# Mutating a minibinder against ribosomal protein mL53

How can a small helical protein cover a surface on which aromatic rings and prolines lie among charged side chains and exposed backbone? Nonpolar groups favor close packing, while polar groups need new partners when they lose their water. This was the problem posed by a site on the large ribosomal subunit protein mL53 from Unionidae.

Target sequence: MSLKIKQAIGTLLQTFHLRAIKNFKFSFDPYGNNTRSVRDMVFHMHSPRILQTNQNCSMKVNVMSDKSEPRIDITFVDGHKVLFKTENLTTLDILQRLKTFNAEKDPKKDENAAEAVAATKKGKIARKK

Starting sequence of the 66-residue binder: MDELLKVAEKELKKLIKKAKKKGVYFTDEQIETMKAELKYMAKYAKNDKQMKQMAKAIYYYFFPQN

Folding the sequences together gives this model.
Amino acid sequence: MSLKIKQAIGTLLQTFHLRAIKNFKFSFDPYGNNTRSVRDMVFHMHSPRILQTNQNCSMKVNVMSDKSEPRIDITFVDGHKVLFKTENLTTLDILQRLKTFNAEKDPKKDENAAEAVAATKKGKIARKK
Amino acid sequence: MDELLKVAEKELKKLIKKAKKKGVYFTDEQIETMKAELKYMAKYAKNDKQMKQMAKAIYYYFFPQN
Repeated sequence: MSLKIKQAIGTLLQTFHLRAIKNFKFSFDPYGNNTRSVRDMVFHMHSPRILQTNQNCSMKVNVMSDKSEPRIDITFVDGHKVLFKTENLTTLDILQRLKTFNAEKDPKKDENAAEAVAATKKGKIARKK
Repeated sequence: MDELLKVAEKELKKLIKKAKKKGVYFTDEQIETMKAELKYMAKYAKNDKQMKQMAKAIYYYFFPQN
């Protein structure tokens, strides 16, 4: 179970991009409950590879002390705003939903990533000797 | 690049010290892992603000849960 989920997260992160996202705001209390997924997302979204996909994307980590529920507020470049109440969402859930929003707002996204992976796997070469 | 890493290490030390005051402790191994990740991220940070956010991201990733 957990290994397959980690692999699915890794696959989603390999092609993840911030091109459609204007800002991320992460809000959580470190001493509160059910904060693993929001803390994971903070870490993943600050990875150098992902940050380089949009250097104009604003990130804010809002640390709370009132045991309020964890959440992620996202504003897309088209002005659309989305709120994830992450208390009952896993990291995989959040990434999958973000992939859908990114795909709808970035028409070039998946074709380039799929081509790169496919190109590296084509290795059967006819030999002539 | 040295300047950004110094900013990040100072921020990480401050966060760890604050955690100790609240009874939250990190192992030496965890601290060395956090420092190694920070050194890697410092190569790609644009400014002090981003470097401090990277330090927070690493800190809360390793923050003990229950």

The binder's third helix lay against target Arg39, Val42, Phe43 and His46, and its second helix met target Pro48. Its first helix and C-terminal tail both reached target Tyr31.

Every structure here was computed, and every statement about binding was inferred from those models rather than measured. Each variant was made from the incumbent, the best binder so far, and compared with it.

## Variant 1: p.Tyr61Ile

The mutation p.Tyr61Ile was predicted to impair binding, so the starting design remained the incumbent. In the third helix, Tyr61 had rested against target Asp40 and Phe43, with a backbone hydrogen bond to target Arg36. The variant could not be placed reliably on the target, leaving its contacts unknown. A short, branched side chain may have been a poor substitute for the broad ring.

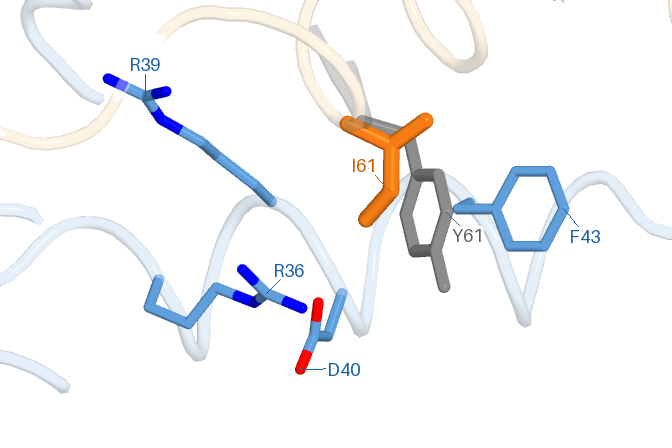
The p.Tyr61Ile site, with the old side chain in gray, the new one in orange, and target Arg36, Arg39, Asp40 and Phe43 in blue. Throughout, dashed lines are the polar contacts of just the one model drawn; some don't hold up in repeat predictions, and the text doesn't count them.

## Variant 2: p.Gln53Asn

With p.Gln53Asn, predicted binding was far stronger, and this variant became the incumbent. Gln53, in the third helix, had formed hydrogen bonds to target His46 and the backbone of target Met59. Asn53 kept the backbone bond and packed against target His46 and Val61, while binder Lys56 also gained contact with that valine. Asparagine carries the same amide on a shorter stem, which may have let the helix settle closer to the target's strand.

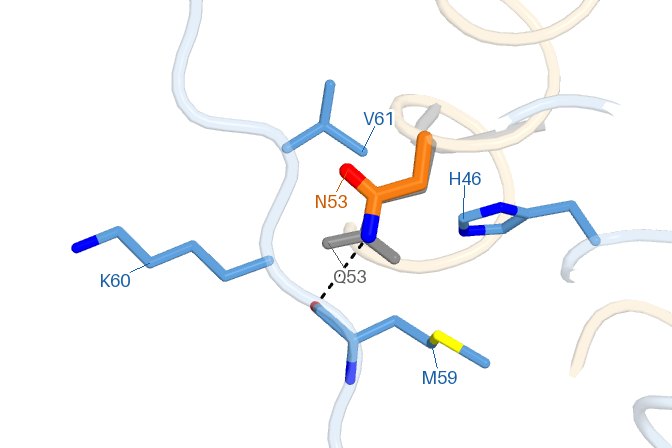
The p.Gln53Asn site with target His46, Met59, Lys60 and Val61.

## Variant 3: p.Glu37Met and p.Gln65Lys

Together, p.Glu37Met and p.Gln65Lys were predicted to improve binding, and both were carried forward. In the second helix, Glu37 had only grazed target Phe43, whereas Met37 packed against it, a natural pairing of nonpolar groups. In the incumbent's tail, Gln65 had made only marginal contact with target Arg36 and Arg39. Lys65 lay against target Tyr31 and hydrogen-bonded through its backbone to Arg39. Binder Met41 also shifted from target Phe43 to His46. Either mutation, or both, could have supplied the gain.

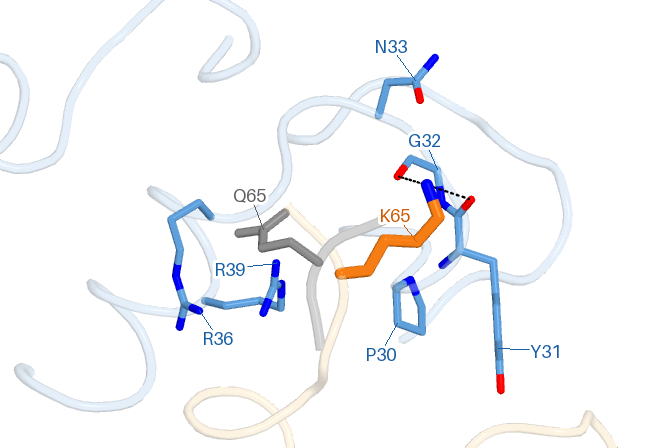
The p.Gln65Lys site with nearby target residues, including Tyr31, Arg36 and Arg39.

## Variant 4: p.Tyr44Lys and p.Asn66Val

The variant combining p.Tyr44Lys and p.Asn66Val was predicted to bind worse and was set aside. Lys44, in the second helix, still met target Pro48 as the tyrosine had. At the C terminus, Val66 lost the backbone-to-backbone hydrogen bond that Asn66 had made with target Asn34, and binder Lys65 left target Tyr31. A loosened tail or the loss of a ring beside the proline could have been responsible.

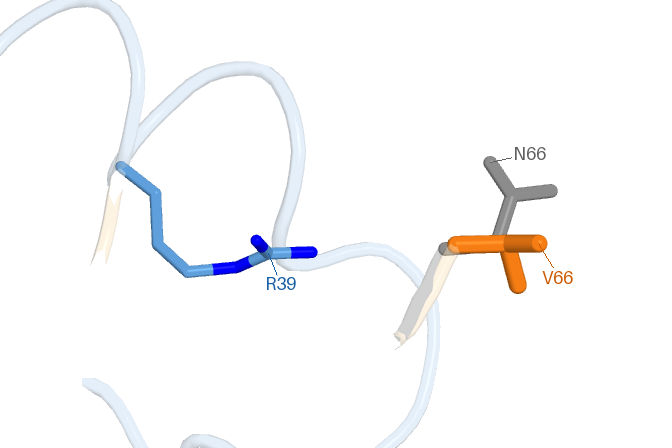
The p.Asn66Val site with target Arg39.

## Variant 5: p.Lys46Ser and p.Met54Asp

Predicted binding was far weaker after p.Lys46Ser and p.Met54Asp, and the incumbent stood. Loop residue Lys46 had brushed target Gln55, while Ser46 had no lasting contact. In the third helix, Met54 had lightly touched target His46 and Leu51, and Asp54 brushed only the histidine. Packing was also lost between binder Gln50 and target Leu51, and between binder Asn53 and target Val61. A carboxylate is costly to shield from water and might have disturbed this region, although the serine could also have contributed.

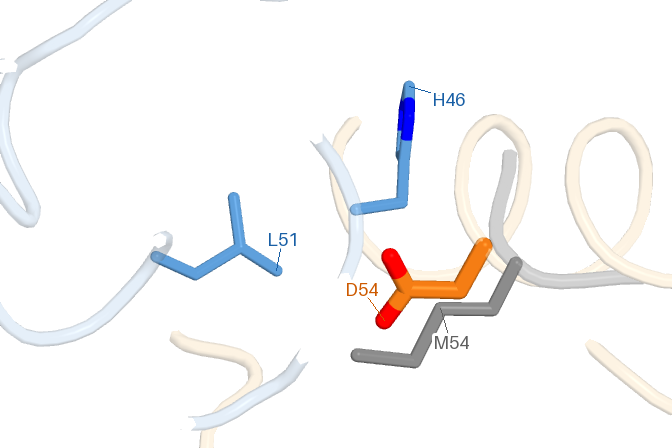
The p.Met54Asp site with target His46 and Leu51.

## Variant 6: p.Met54Ser

On its own, p.Met54Ser left predicted binding about the same and was not kept. Ser54 retained a faint contact with target His46, although binder Met41 stopped packing against that residue. Methionine therefore seemed dispensable at position 54. By inference, the previous large loss came from introducing aspartate, from replacing binder Lys46, or from the combination.

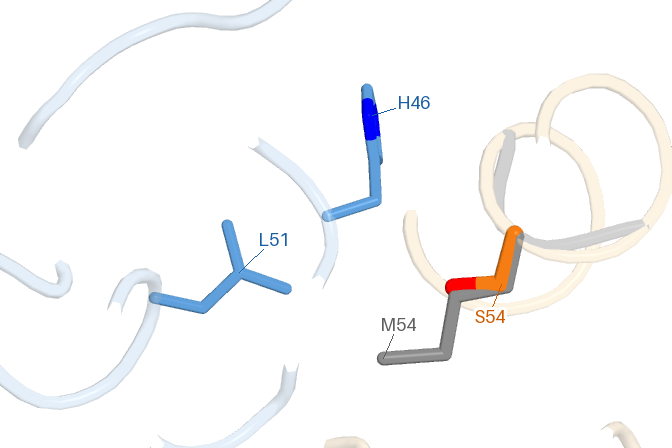
The p.Met54Ser site with target His46 and Leu51.

## Variant 7: p.Tyr61Val and p.Phe63Met

The pair p.Tyr61Val and p.Phe63Met was predicted to impair binding severely and was discarded. Binder Tyr61 had covered target Asp40 and Phe43, and tail residue Phe63 had covered target Pro30 and Tyr31. No dependable arrangement of the new complex emerged. The result was consistent with a need for a ring at position 61, but the effects of the two mutations could not be separated.

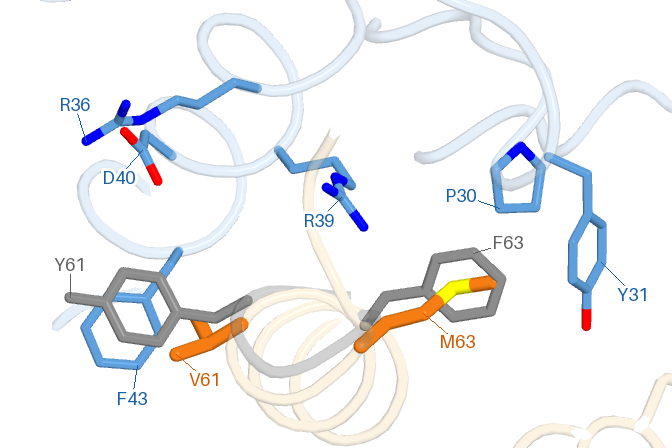
The p.Tyr61Val and p.Phe63Met sites with target Pro30, Tyr31, Arg36, Arg39, Asp40 and Phe43.

## Variant 8: p.Phe63Leu

Carrying p.Phe63Leu alone, the design was predicted to bind far worse, so the incumbent kept phenylalanine. Leu63 preserved the contact with target Tyr31 and the backbone hydrogen bond to target Arg39, but no longer reached target Pro30. Binder Val24 also lost its packing against Tyr31. Hydrophobicity alone seemed insufficient, perhaps because a flat aromatic face fitted this target loop better than a branched chain.

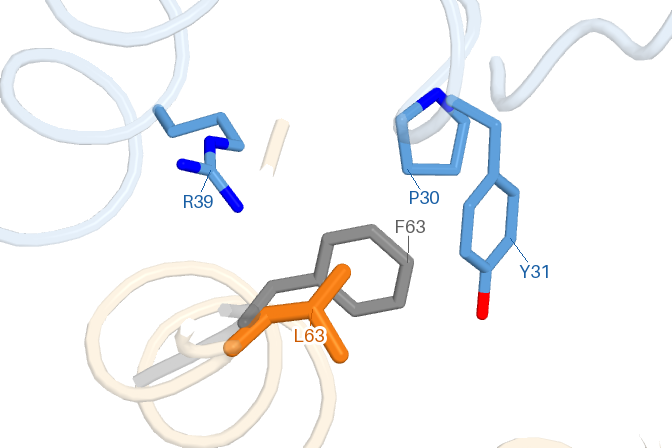
The p.Phe63Leu site with target Pro30, Tyr31 and Arg39.

## Variant 9: p.Lys22Leu and p.Val24Phe

Introducing p.Lys22Leu and p.Val24Phe weakened predicted binding, and neither was retained. Position 22 in the first helix and position 24 in the following loop touched target Tyr31 both before and after, so the contacts did not explain the loss. Adding nonpolar bulk around this tyrosine was no guarantee of a better fit.

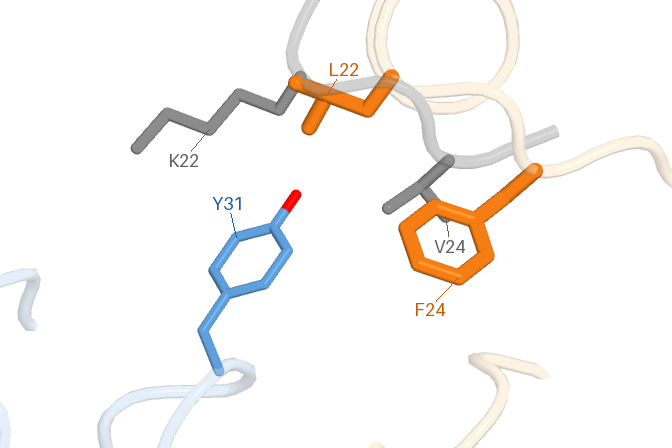
The p.Lys22Leu and p.Val24Phe sites with target Tyr31.

## Variant 10: p.Tyr44Phe and p.Phe63Leu

With p.Tyr44Phe and p.Phe63Leu, the variant was predicted to bind worse, leaving the incumbent in place. Phe44 kept the contact with target Pro48 and added target Gln52. Leu63 held its backbone bond to target Arg39 but packed against neither target Pro30 nor Tyr31. Binder Val24, Gln50 and Ile58 lost their respective contacts with target Tyr31, Leu51 and Phe43. Given its earlier result alone, leucine was the likelier cause.

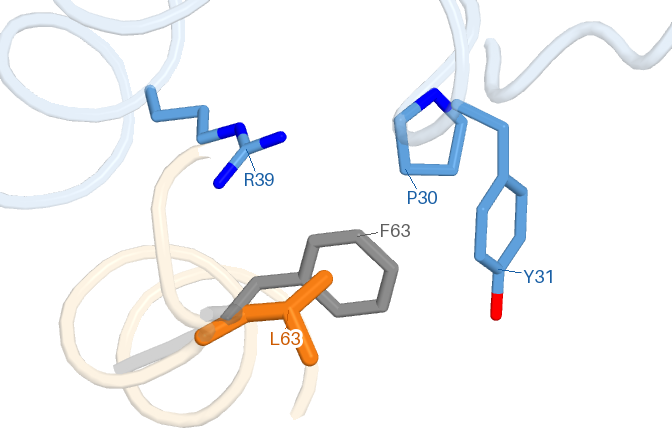
The p.Phe63Leu site in the double mutant, with target Pro30, Tyr31 and Arg39.

## Variant 11: p.Lys46Arg and p.Lys65Asp

Predicted binding was essentially unchanged by p.Lys46Arg and p.Lys65Asp, and the incumbent stayed. Where Lys46 had skimmed target Gln55, Arg46 packed against it and hydrogen-bonded to its side chain and backbone. Asp65 exchanged the lysine's contacts for salt bridges with target Arg36 and Arg39, and binder Asn66 gained a hydrogen bond to the backbone of target Tyr31. These polar interactions may only have repaid the cost of displaced water and lost packing.

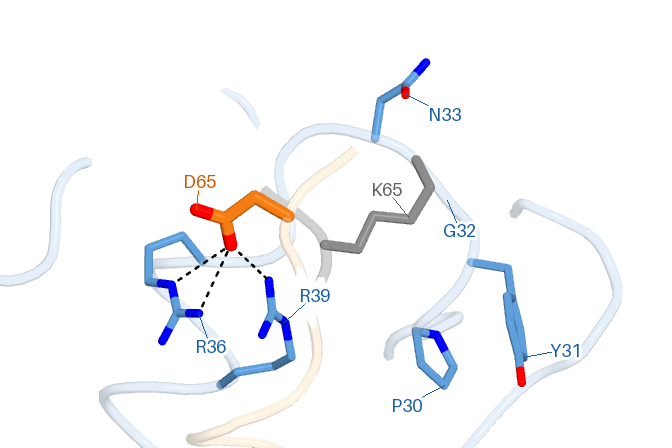
The p.Lys65Asp site with nearby target residues, including Tyr31, Arg36 and Arg39.

## Variant 12: p.Lys22His and p.Met41Tyr

The design bearing p.Lys22His and p.Met41Tyr was predicted to bind better and became the incumbent. His22 lay against target Tyr31, as lysine had. In the second helix, Met41 had touched target His46 and Pro48, whereas Tyr41 covered target Ser47 and Pro48. Aromatic rings often pack well against proline and against each other, so either mutation could have helped.

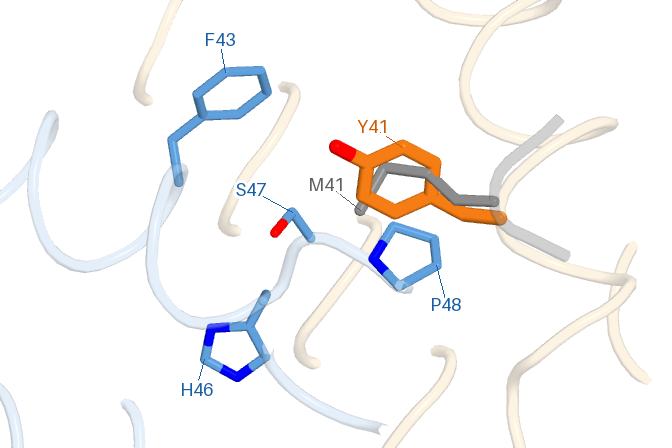
The p.Met41Tyr site with target Phe43, His46, Ser47 and Pro48.

## Variant 13: p.Lys18Glu

The charge reversal p.Lys18Glu made no appreciable difference to predicted binding and was not adopted. Both side chains at this first-helix position made only glancing contact with target Tyr31, probably too peripheral for their charge to matter.

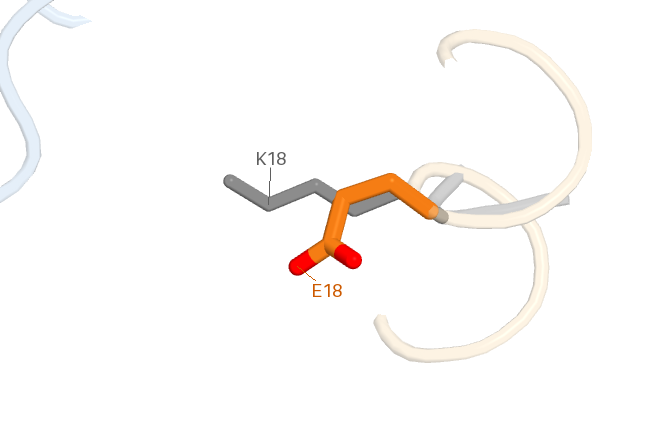
The p.Lys18Glu site, with no target residue near enough to be drawn.

## Variant 14: p.Met1Asp and p.Ala19Ser

After p.Met1Asp and p.Ala19Ser, predicted binding stayed level and the incumbent was retained. The binder's first residue had no persistent target contact in either form. In the first helix, Ser19 merely skirted target Tyr31, like the alanine before it, so there was apparently little to gain or lose.

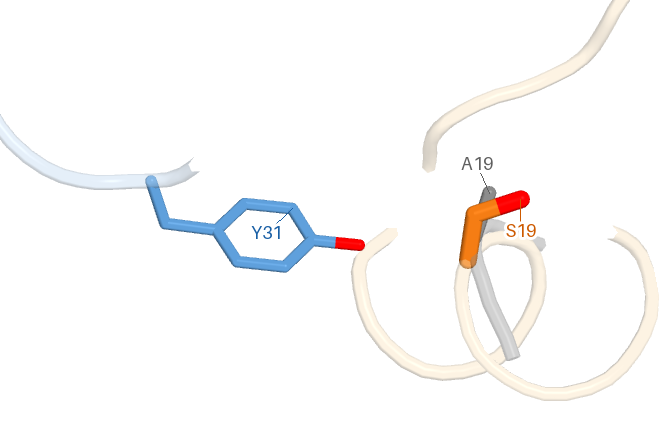
The p.Ala19Ser site with target Tyr31.

## Variant 15: p.Ala36Gly

The p.Ala36Gly variant was predicted to bind about as well as the incumbent and did not replace it. Neither residue at this second-helix position engaged the target. Glycine can destabilize a helix, but no such cost was evident here.

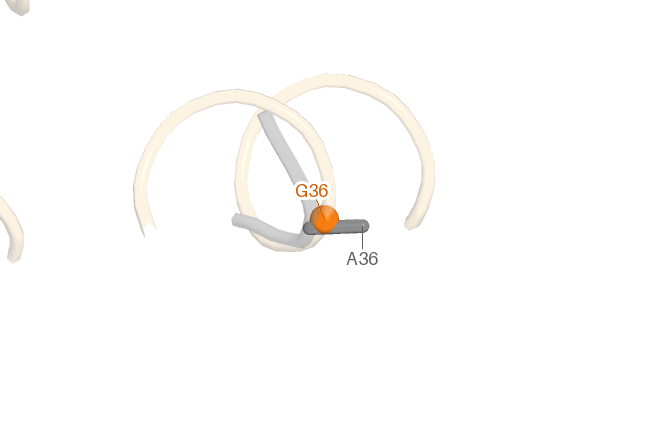
The p.Ala36Gly site, with no target residue close enough to appear.

## Variant 16: p.Phe63Leu

Made in the incumbent that now carried His22 and Tyr41, p.Phe63Leu was predicted to impair binding and was rejected. This time Leu63 kept the packing against target Pro30 and Tyr31 as well as the backbone bond to target Arg39. Binder Tyr59 gained a hydrogen bond to target Tyr31, while binder Lys56 lost contact with target Val61. Losing the proline contact therefore could not explain every leucine result, and a preference for the ring's shape remained the more consistent inference.

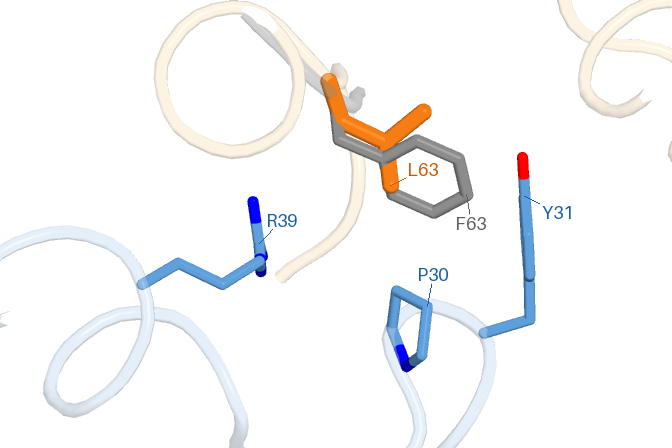
The p.Phe63Leu site beside target Pro30, Tyr31 and Arg39.

## The resulting design

The best design was variant 12, which was predicted to bind far better than the start. It carried p.Lys22His, p.Glu37Met, p.Met41Tyr, p.Gln53Asn and p.Gln65Lys, and its interface was modelled with confidence.

Final sequence: MDELLKVAEKELKKLIKKAKKHGVYFTDEQIETMKAMLKYYAKYAKNDKQMKNMAKAIYYYFFPKN

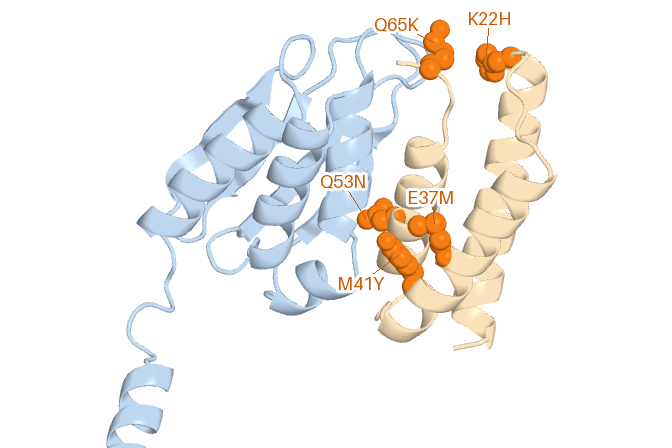
The whole final complex, with the target in pale blue, the binder in pale orange, and side chains that differ from the start as orange spheres.

## What this target wanted from a binder

The predictions favored an interface built on the binder's third helix and tail. A short amide at position 53, bonded to the backbone of target Met59 and packed against target His46 and Val61, gave the only gain traceable to a single mutation. Aromatic side chains were preferred at position 61, against target Phe43, and at position 63, against target Pro30 and Tyr31. Binder Ala57, Ile58 and Tyr60 completed this central surface, although they were never varied.

Around that center, the predictions favored nonpolar Met37 beside target Phe43 together with Lys65 beside target Tyr31, and aromatic Tyr41 over target Pro48 together with His22 beside Tyr31. Each gain belonged to a pair. Binder positions 1, 18, 19 and 36 tolerated the mutations tried, and position 54 accepted serine.

The models argued against replacing the rings at binder positions 61 and 63 with aliphatic chains. They also disfavored Asp54 with Ser46, Lys44 with Val66, and Leu22 with Phe24. Neither extra salt bridges nor extra hydrophobic bulk ensured stronger predicted binding, which seemed to depend more on side chains of suitable length and shape.